# Tuning a minibinder against a gene transfer agent family protein

The target was a gene transfer agent family protein from Rhodobacterales.

Target sequence: MPITADAPAGGTLEQLGGEGRPLVLRNGEIERFERQHGLGIFAMLDQLLGRGEPQARHCRDLLALGLVGGGLNDKSADKLIDDLPPSENHRIRSMAQDLLLAAFIPPDAGKKKADDLVGSSAPSVRTSTKRKLKSKAPSAQA

Starting binder: SNLSPAEKLYHKERFKAAYKILSELFPDRQAVKNFLAGFFRRLMRKKNVSEEDIDEMLEEILKDN

Modelled complex:
């Protein structure tokens, strides 16, 4: 199975359209979701936790927005998700759950401890990297 | 495939942080545990981690303190 590439920081990797595709929800994608549906992202998370009834269209739109965050343009992301039949909706729900959770998990939470374990010579010489790390992957704001 | 000790630690600490955050947002602790366990299992299975290792890591991740 060719799903061997790493998921993006704060994101997931899912087999969609015959290949492993990166998905990530950044603040921009979350804001788009909330505006489009009039539904707060925490309310969406509540529904997924079983305290509501998530709509299929919300789960599908989370995936499409995740694909956009992962690098696809809007049209390609929409087409890829639209091509998935209703028989995929329970899988789509699971992928949407994982995607949204990944967005809330701090991407650096375990990285520092893991890096300390692996590399005694891994330099904190890259001190500027901690600022670049914040700007490199998820929140490149201007 | 085999996760290195560093990779295991990374995922465990990441998911411990997630458990802390979600427990503050949502009072139903069992629902949070089930939700995170589901996500963690799906992630680890994609990495070919054994069910025994997954269970061991989840015990640590979802430990209440």
């Amino acid at each position: 199975m060719p799903i061997t590439a790493d998921a993006p920081a704060g994101g997931t990797l899912e087999q969609l359209g015959g290949e492993g595709r990166p998905l990530v929800l950044r603040n921009g994608e979350i804001e788009r979701f909330e505006r489009q549906h009039g539904l707060g992202i925490f309310a969406m998370l509540d529904q997924l936790l079983g305290r509501g009834e998530p709509q299929a269209r919300h789960c599908r739109d989370l995936l499409a927005l995740g694909l956009v965050g992962g690098g696809l343009n809007d049209k390609s992301a929409d087409k890829l998700i639209d091509d998935l039949p209703p028989s995929e909706n329970h899988r789509i729900r699971s992928m949407a759950q994982d995607l949204l959770l990944a967005a809330f998990i701090p991407p650096d939470a375990g990285k520092k401890k893991a890096d300390d374990l692996v590399g005694s010579s891994a330099p904190s010489v890259r001190t500027s990297t901690k600022r670049k790390l914040k700007s490199k992957a998820p929140s490149a704001q201007a | 495939s085999n996760l290195s000790p560093a990779e295991k630690l990374y995922h465990k600490e990441r998911f411990k942080a997630a458990y802390k955050i979600l427990s503050e947002l949502f009072p139903d602790r069992q629902a949070v545990k089930n939700f995170l366990a589901g996500f963690f299992r799906r992630l680890m299975r994609k990495k070919n981690v054994s069910e025994e290792d997954i269970d061991e890591m989840l015990e640590e991740i979802l430990k209440d303190n």

All structures and outcomes here were computed, not measured.

## Trial 1: I21K

When the starting binder, the initial baseline, was edited by I21K, it was predicted to bind less strongly. Ile21, in the binder's first helix, had rested against the target's Pro106. Lysine left no reliable bound structure, perhaps because a charged side chain suited the nonpolar proline ring poorly.

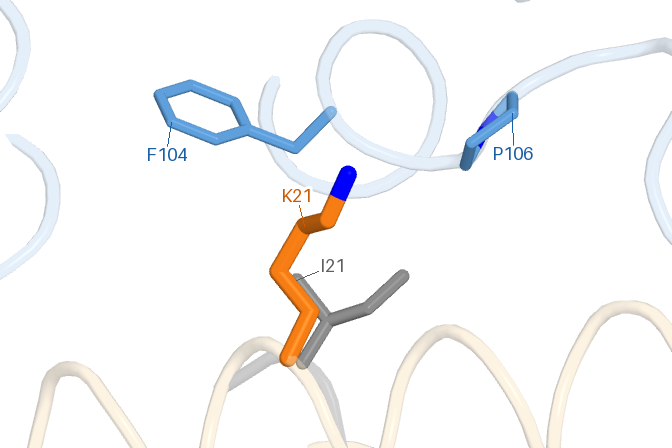
I21K beside target Phe104 and Pro106, with the old side chain gray, the new one orange and target residues blue. In every panel, a dashed line is a polar contact in that particular model; the discussion ignores those that don't recur across predictions.

## Trial 2: K46T

With K46T, the modelled association deteriorated. The binder's Lys46, in the second helix, had hydrogen-bonded to the backbone of target Leu13 and formed a salt bridge with Glu14. Short, neutral threonine probably could do neither, and the binder's placement became uncertain.

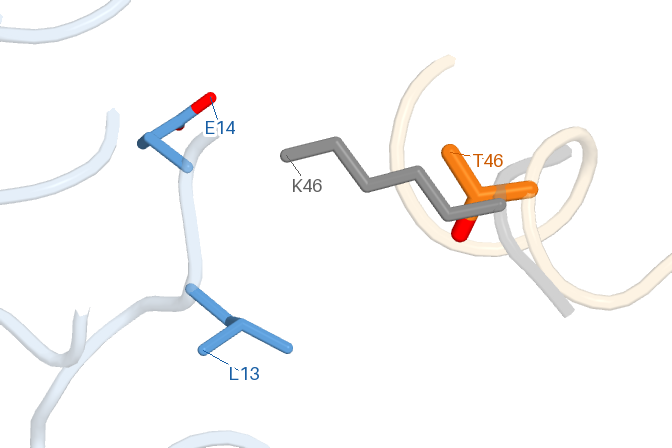
K46T beside target Leu13 and Glu14.

## Trial 3: A6V, Y10S, F26W, P27W

This variant was a weaker predicted binder than the baseline. In the binder's first helix, Ala6 had touched target Ala114, and Tyr10 had hydrogen-bonded to the backbone of target Pro107. In its loop, Phe26 had covered target Leu45, Asp46 and Leu49, while Pro27 had no lasting partner. Adjacent tryptophans may have crowded the loop, but no dependable complex emerged to show it.

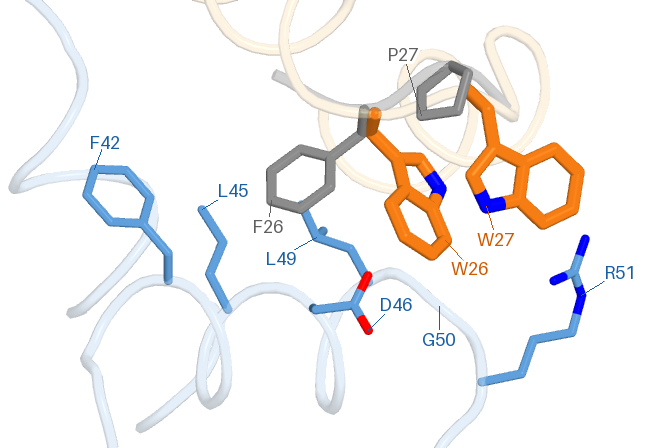
F26W and P27W near target Leu45, Asp46 and Leu49.

## Trial 4: A6F, L9T, Y10N, L36M

In this variant, the binder's computed hold was weaker. Its Ala6, Leu9 and Tyr10 had lined the target between Pro107 and Leu117, while Leu36, in the second helix, had met target Leu101. Smaller polar residues at 9 and 10 may have cost packing, though the new arrangement was unresolved and no swap was isolated.

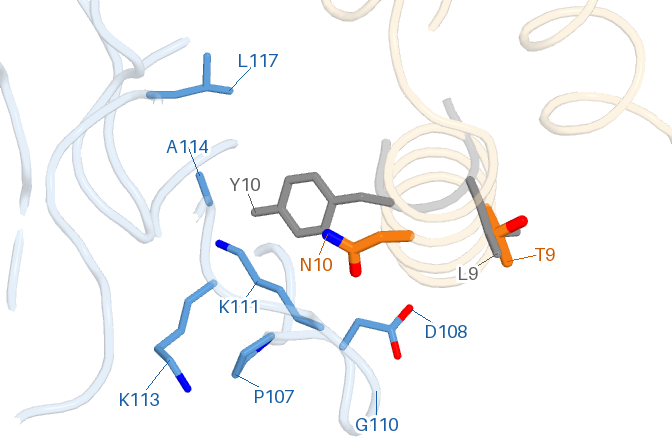
Y10N and L9T near target Pro107, Lys113 and Leu117.

## Trial 5: A6M, E13F, P27E, F35Y

Given these swaps, the binder was expected to bind far less strongly, and it could not be placed reliably. Its first-helix Glu13 had paired with target Lys113, and its second-helix Phe35 had nestled among target Leu45, Leu49, Gln97 and Leu101. Losing a charge pair or pushing a hydroxyl among leucines could have hurt, as could the other swaps.

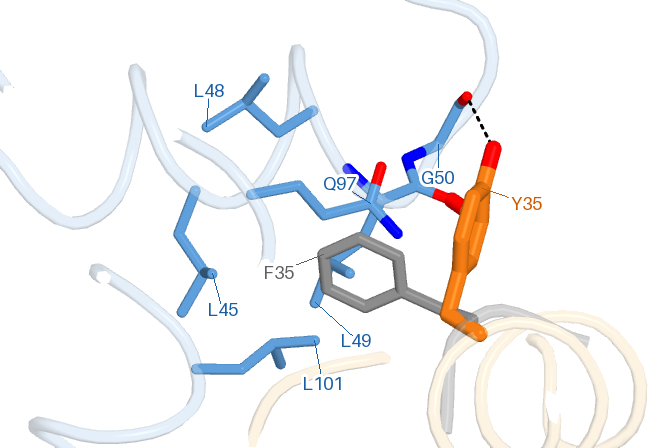
F35Y among target Leu45, Leu49, Gln97 and Leu101.

## Trial 6: R14E, L22V, P27V, F39M

With this set, the predicted association worsened. The binder's Arg14 and Leu22, in the first helix, had touched target Ile105 and Leu101 respectively. Its second-helix Phe39 had lain against target Thr12, Asp98, Leu101 and Ala102. Together the swaps plausibly thinned this packing, although no trustworthy structure resulted.

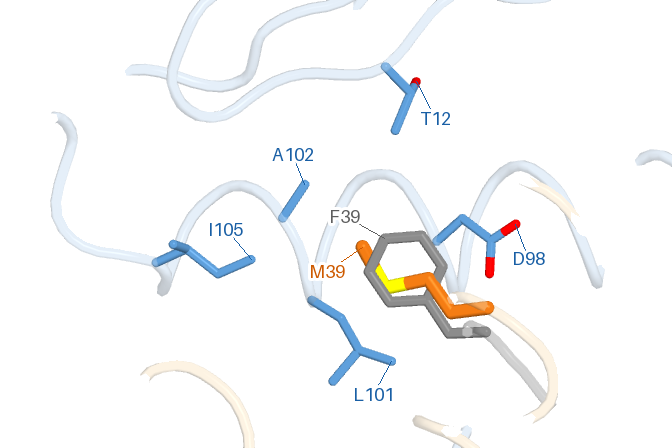
F39M near target Thr12, Asp98, Leu101 and Ala102.

## Trial 7: R42S

The R42S variant was modelled as a weaker binder than the baseline. Arg42, in the binder's second helix, had formed a salt bridge with target Asp98. Serine lacked both the reach and the charge, which may explain why the binder found no clear position.

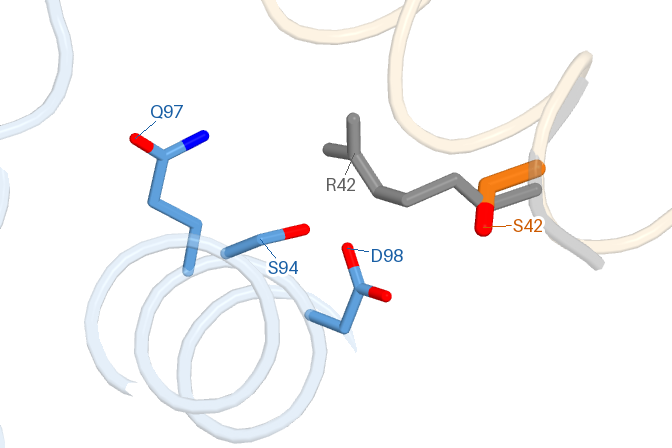
R42S beside target Ser94, Gln97 and Asp98.

## Trial 8: I21E

In the I21E variant, the predicted hold was weaker. The binder's Ile21 had leaned on target Pro106, whereas glutamate made no consistent contact. Since both charges had now fared poorly here, the position seemed to need a nonpolar side chain.

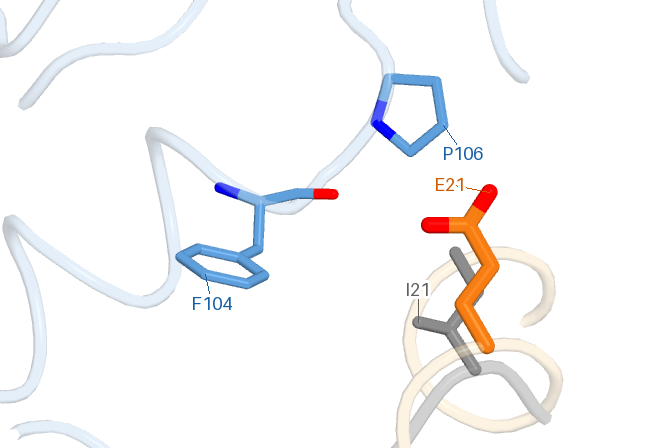
I21E beside target Phe104 and Pro106.

## Trial 9: F15R, A31R, V32E, F39N

Edited this way, the binder was predicted to bind far less strongly. Its Phe15 had made no regular target contact, and Ala31 and Val32 had only grazed target Leu49, but Phe39 had been well seated. Trading that ring for a polar amide was one suspect, and the added charges another. No credible complex was available to decide.

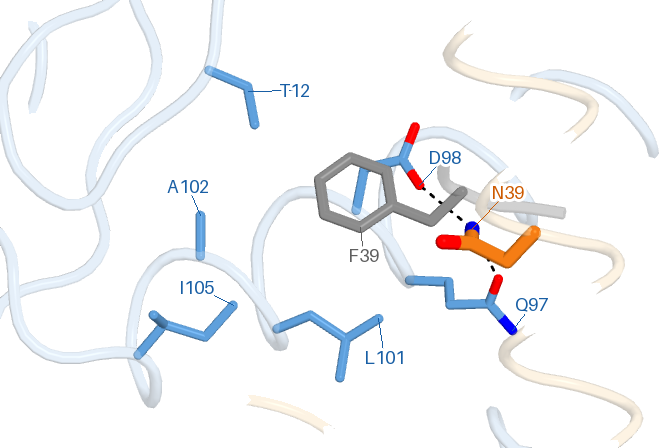
F39N near target Thr12, Asp98, Leu101 and Ala102.

## Trial 10: L9F, L22K, F26V, K46R

With these swaps, the computed association deteriorated sharply, leaving the bound geometry unclear. Binder position 22 gained a charge where it had touched target Leu101, and position 26 lost the ring that had covered target Leu45 and Leu49. Either could have spoiled hydrophobic packing, though the bulkier residues at 9 and 46 may also have mattered.

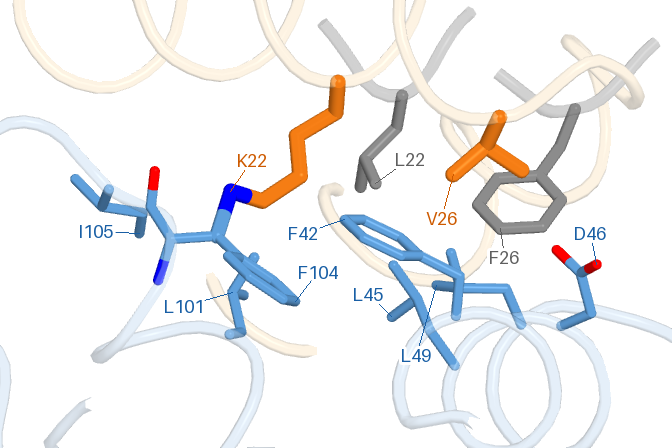
L22K and F26V near target Leu45, Leu49 and Leu101.

## Trial 11: R14I, L25F, F26V, L36E

This variant was a far weaker predicted binder than the baseline. The binder's Arg14, Leu25 and Leu36 had met target Ile105, Phe42 and Leu101 respectively. An acid facing Leu101 and the repeated loss of binder Phe26 were plausible causes, but the model offered no firm placement.

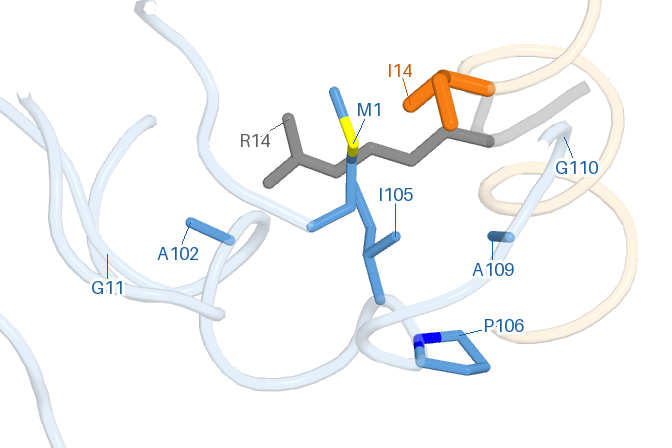
R14I near target Ile105, Pro106 and Ala109.

## Trial 12: R42P

In the R42P variant, the modelled hold was far weaker, with no dependable bound structure. Like serine, proline removed the binder's charge partner for target Asp98. Lacking a backbone amide hydrogen, it probably also disrupted the second helix, which would explain the larger loss.

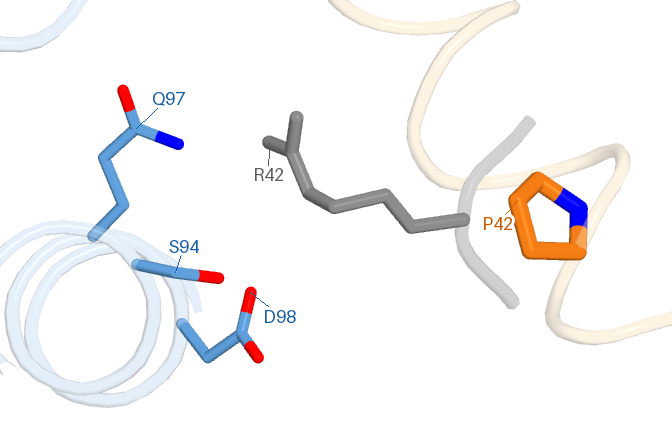
R42P beside target Ser94, Gln97 and Asp98.

## Trial 13: E13T

After E13T, the binder was expected to bind less strongly. Its Glu13 had lain against target Gly110 and Lys113, forming a salt bridge with the latter. Neutral threonine could not replace that pairing, a likely reason the docking became doubtful.

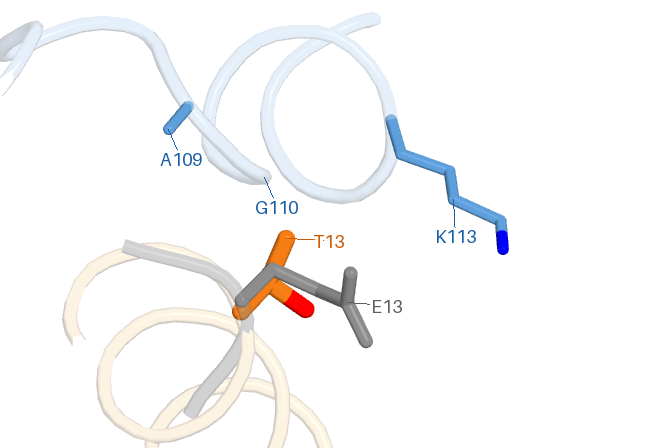
E13T beside target Ala109, Gly110 and Lys113.

## Trial 14: E13D

With E13D, the predicted association declined, and the complex was again poorly defined. Aspartate kept the binder's negative charge but was one carbon shorter. Charge alone thus seemed insufficient: glutamate's reach toward target Lys113, or its greater preference for helices, probably counted too.

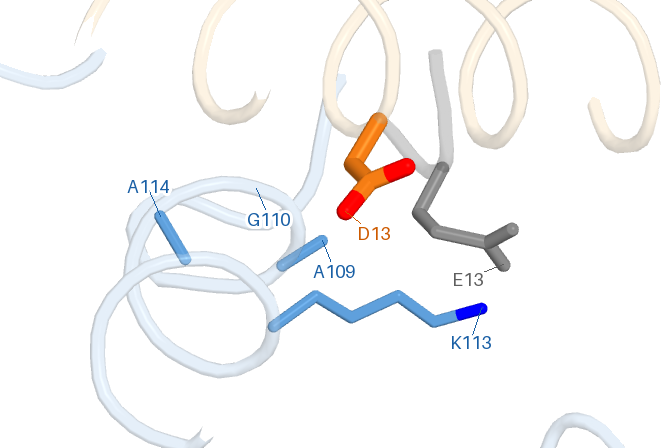
E13D beside target Gly110, Lys113 and Ala114.

## Trial 15: A6L

The A6L variant was a far stronger predicted binder and became the baseline. Binder Ala6 had sat against target Ala114, while leucine only brushed Val118. The binder's Tyr10 left target Gly110 and Lys111 for Ala114 and Asp115, hydrogen-bonding to the latter, and its Leu9 lost target Lys113. Leucine's light contact hardly explained the gain, which may have come from the first helix settling differently.

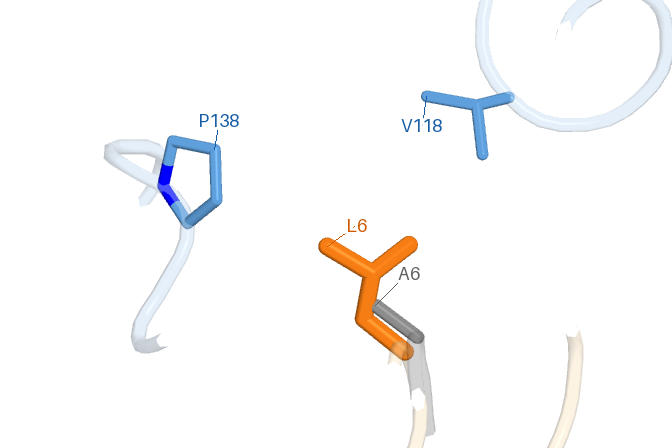
A6L near target Val118 and Pro138, with the old binder laid onto the new pose.

## Trial 16: N2L, L9V, Y10T, F35A

In this variant, the computed hold was stronger, and all four swaps joined the baseline. Binder Val9 kept target Leu117 and added Ala114, while position 2 still had no stable partner. Thr10 gave up the hydrogen bond to target Asp115. Binder Phe35 had pressed against target Leu48, Leu49 and Gln97, whereas alanine only skimmed that area. These mostly lighter contacts did not explain the improvement, and no single swap could be credited.

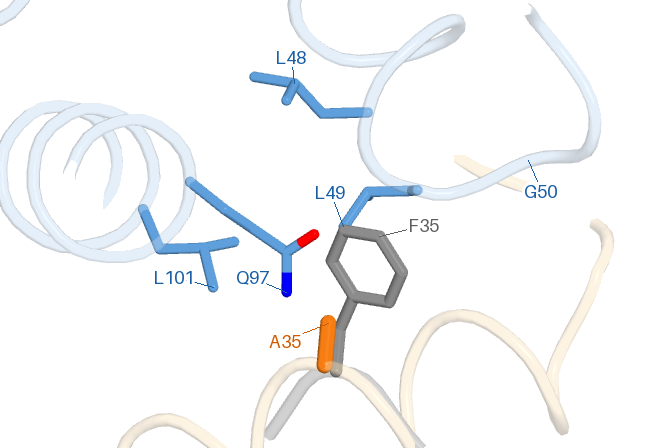
F35A near target Leu48, Leu49, Gln97 and Leu101.

## Trial 17: L6A

When edited by L6A, the binder was predicted to bind less strongly. Its Leu6 had by now settled against target Val118. Alanine made no lasting contact, and binder Glu13 lost target Ala114, suggesting that leucine helped seat this end of the helix.

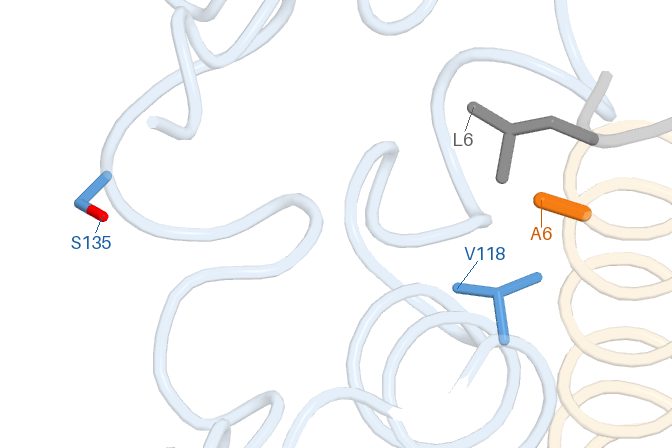
L6A near target Val118 and Ser135.

## Trial 18: T10S, E13K, F26L, A35F

With these swaps, the modelled association deteriorated greatly, and no convincing complex remained. Binder position 13 turned positive where it had touched target Lys113, inviting repulsion, and position 26 lost its ring beside target Leu45 and Leu49. Positions 10 and 35 had made only glancing contacts, but their swaps could not be ruled out.

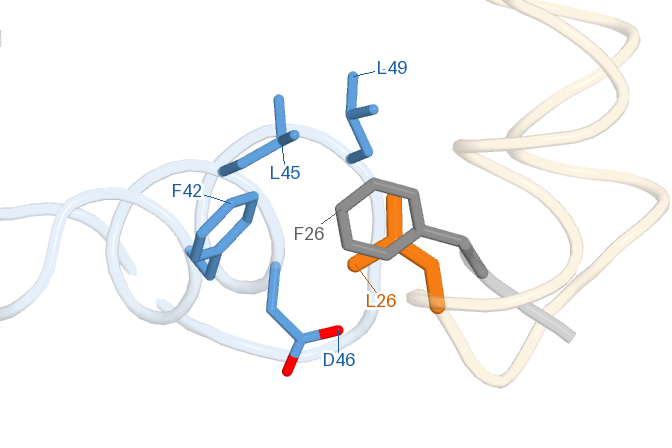
F26L near target Phe42, Leu45, Asp46 and Leu49.

## Trial 19: F39Y

The F39Y variant was about the same as the baseline in predicted binding and was not kept. Tyrosine retained target Asp98, Leu101 and Ala102 but lost Thr12, while binder Ala31 gained packing against target Leu49. The shared aromatic ring apparently did most of the work.

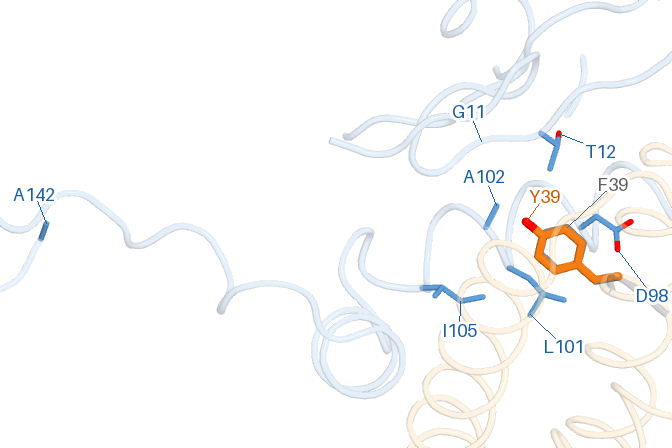
F39Y near target Thr12, Asp98, Leu101 and Ala102.

## The final design and what the target wanted

The best design carried N2L, A6L, L9V, Y10T and F35A. It was predicted to bind far more strongly than the start, with a confidently modelled interface.

Final binder: SLLSPLEKVTHKERFKAAYKILSELFPDRQAVKNALAGFFRRLMRKKNVSEEDIDEMLEEILKDN

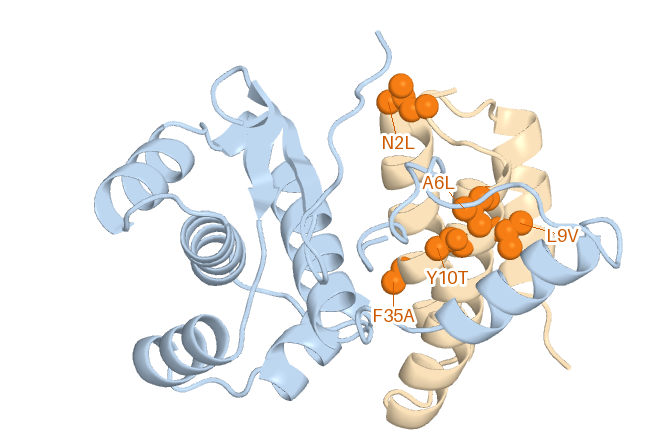
The final complex, with the target pale blue, the binder pale orange and side chains that differ from the start as orange spheres.

The predictions favored nonpolar side chains along the binder's first helix: leucine at 6 against target Val118, isoleucine at 21 against Pro106 and, on less direct evidence, valine at 9 against Ala114 and Leu117 and leucine at 22 against Leu101. Either phenylalanine or tyrosine suited binder position 39. Phenylalanine at 26, over target Leu45 and Leu49, also looked worth keeping, though it was never changed alone.

Among the binder's charged residues, the predictions favored Glu13 beside target Lys113, Arg42 paired with target Asp98, and Lys46 reaching target Leu13 and Glu14. In the final model, Glu13 contributed packing without its original salt bridge.

They argued against a charge at binder position 21, shorter side chains at 13, 42 or 46, and especially proline at 42. Bulk was not needed everywhere, since the best predicted design had small residues in place of the aromatic rings at 10 and 35.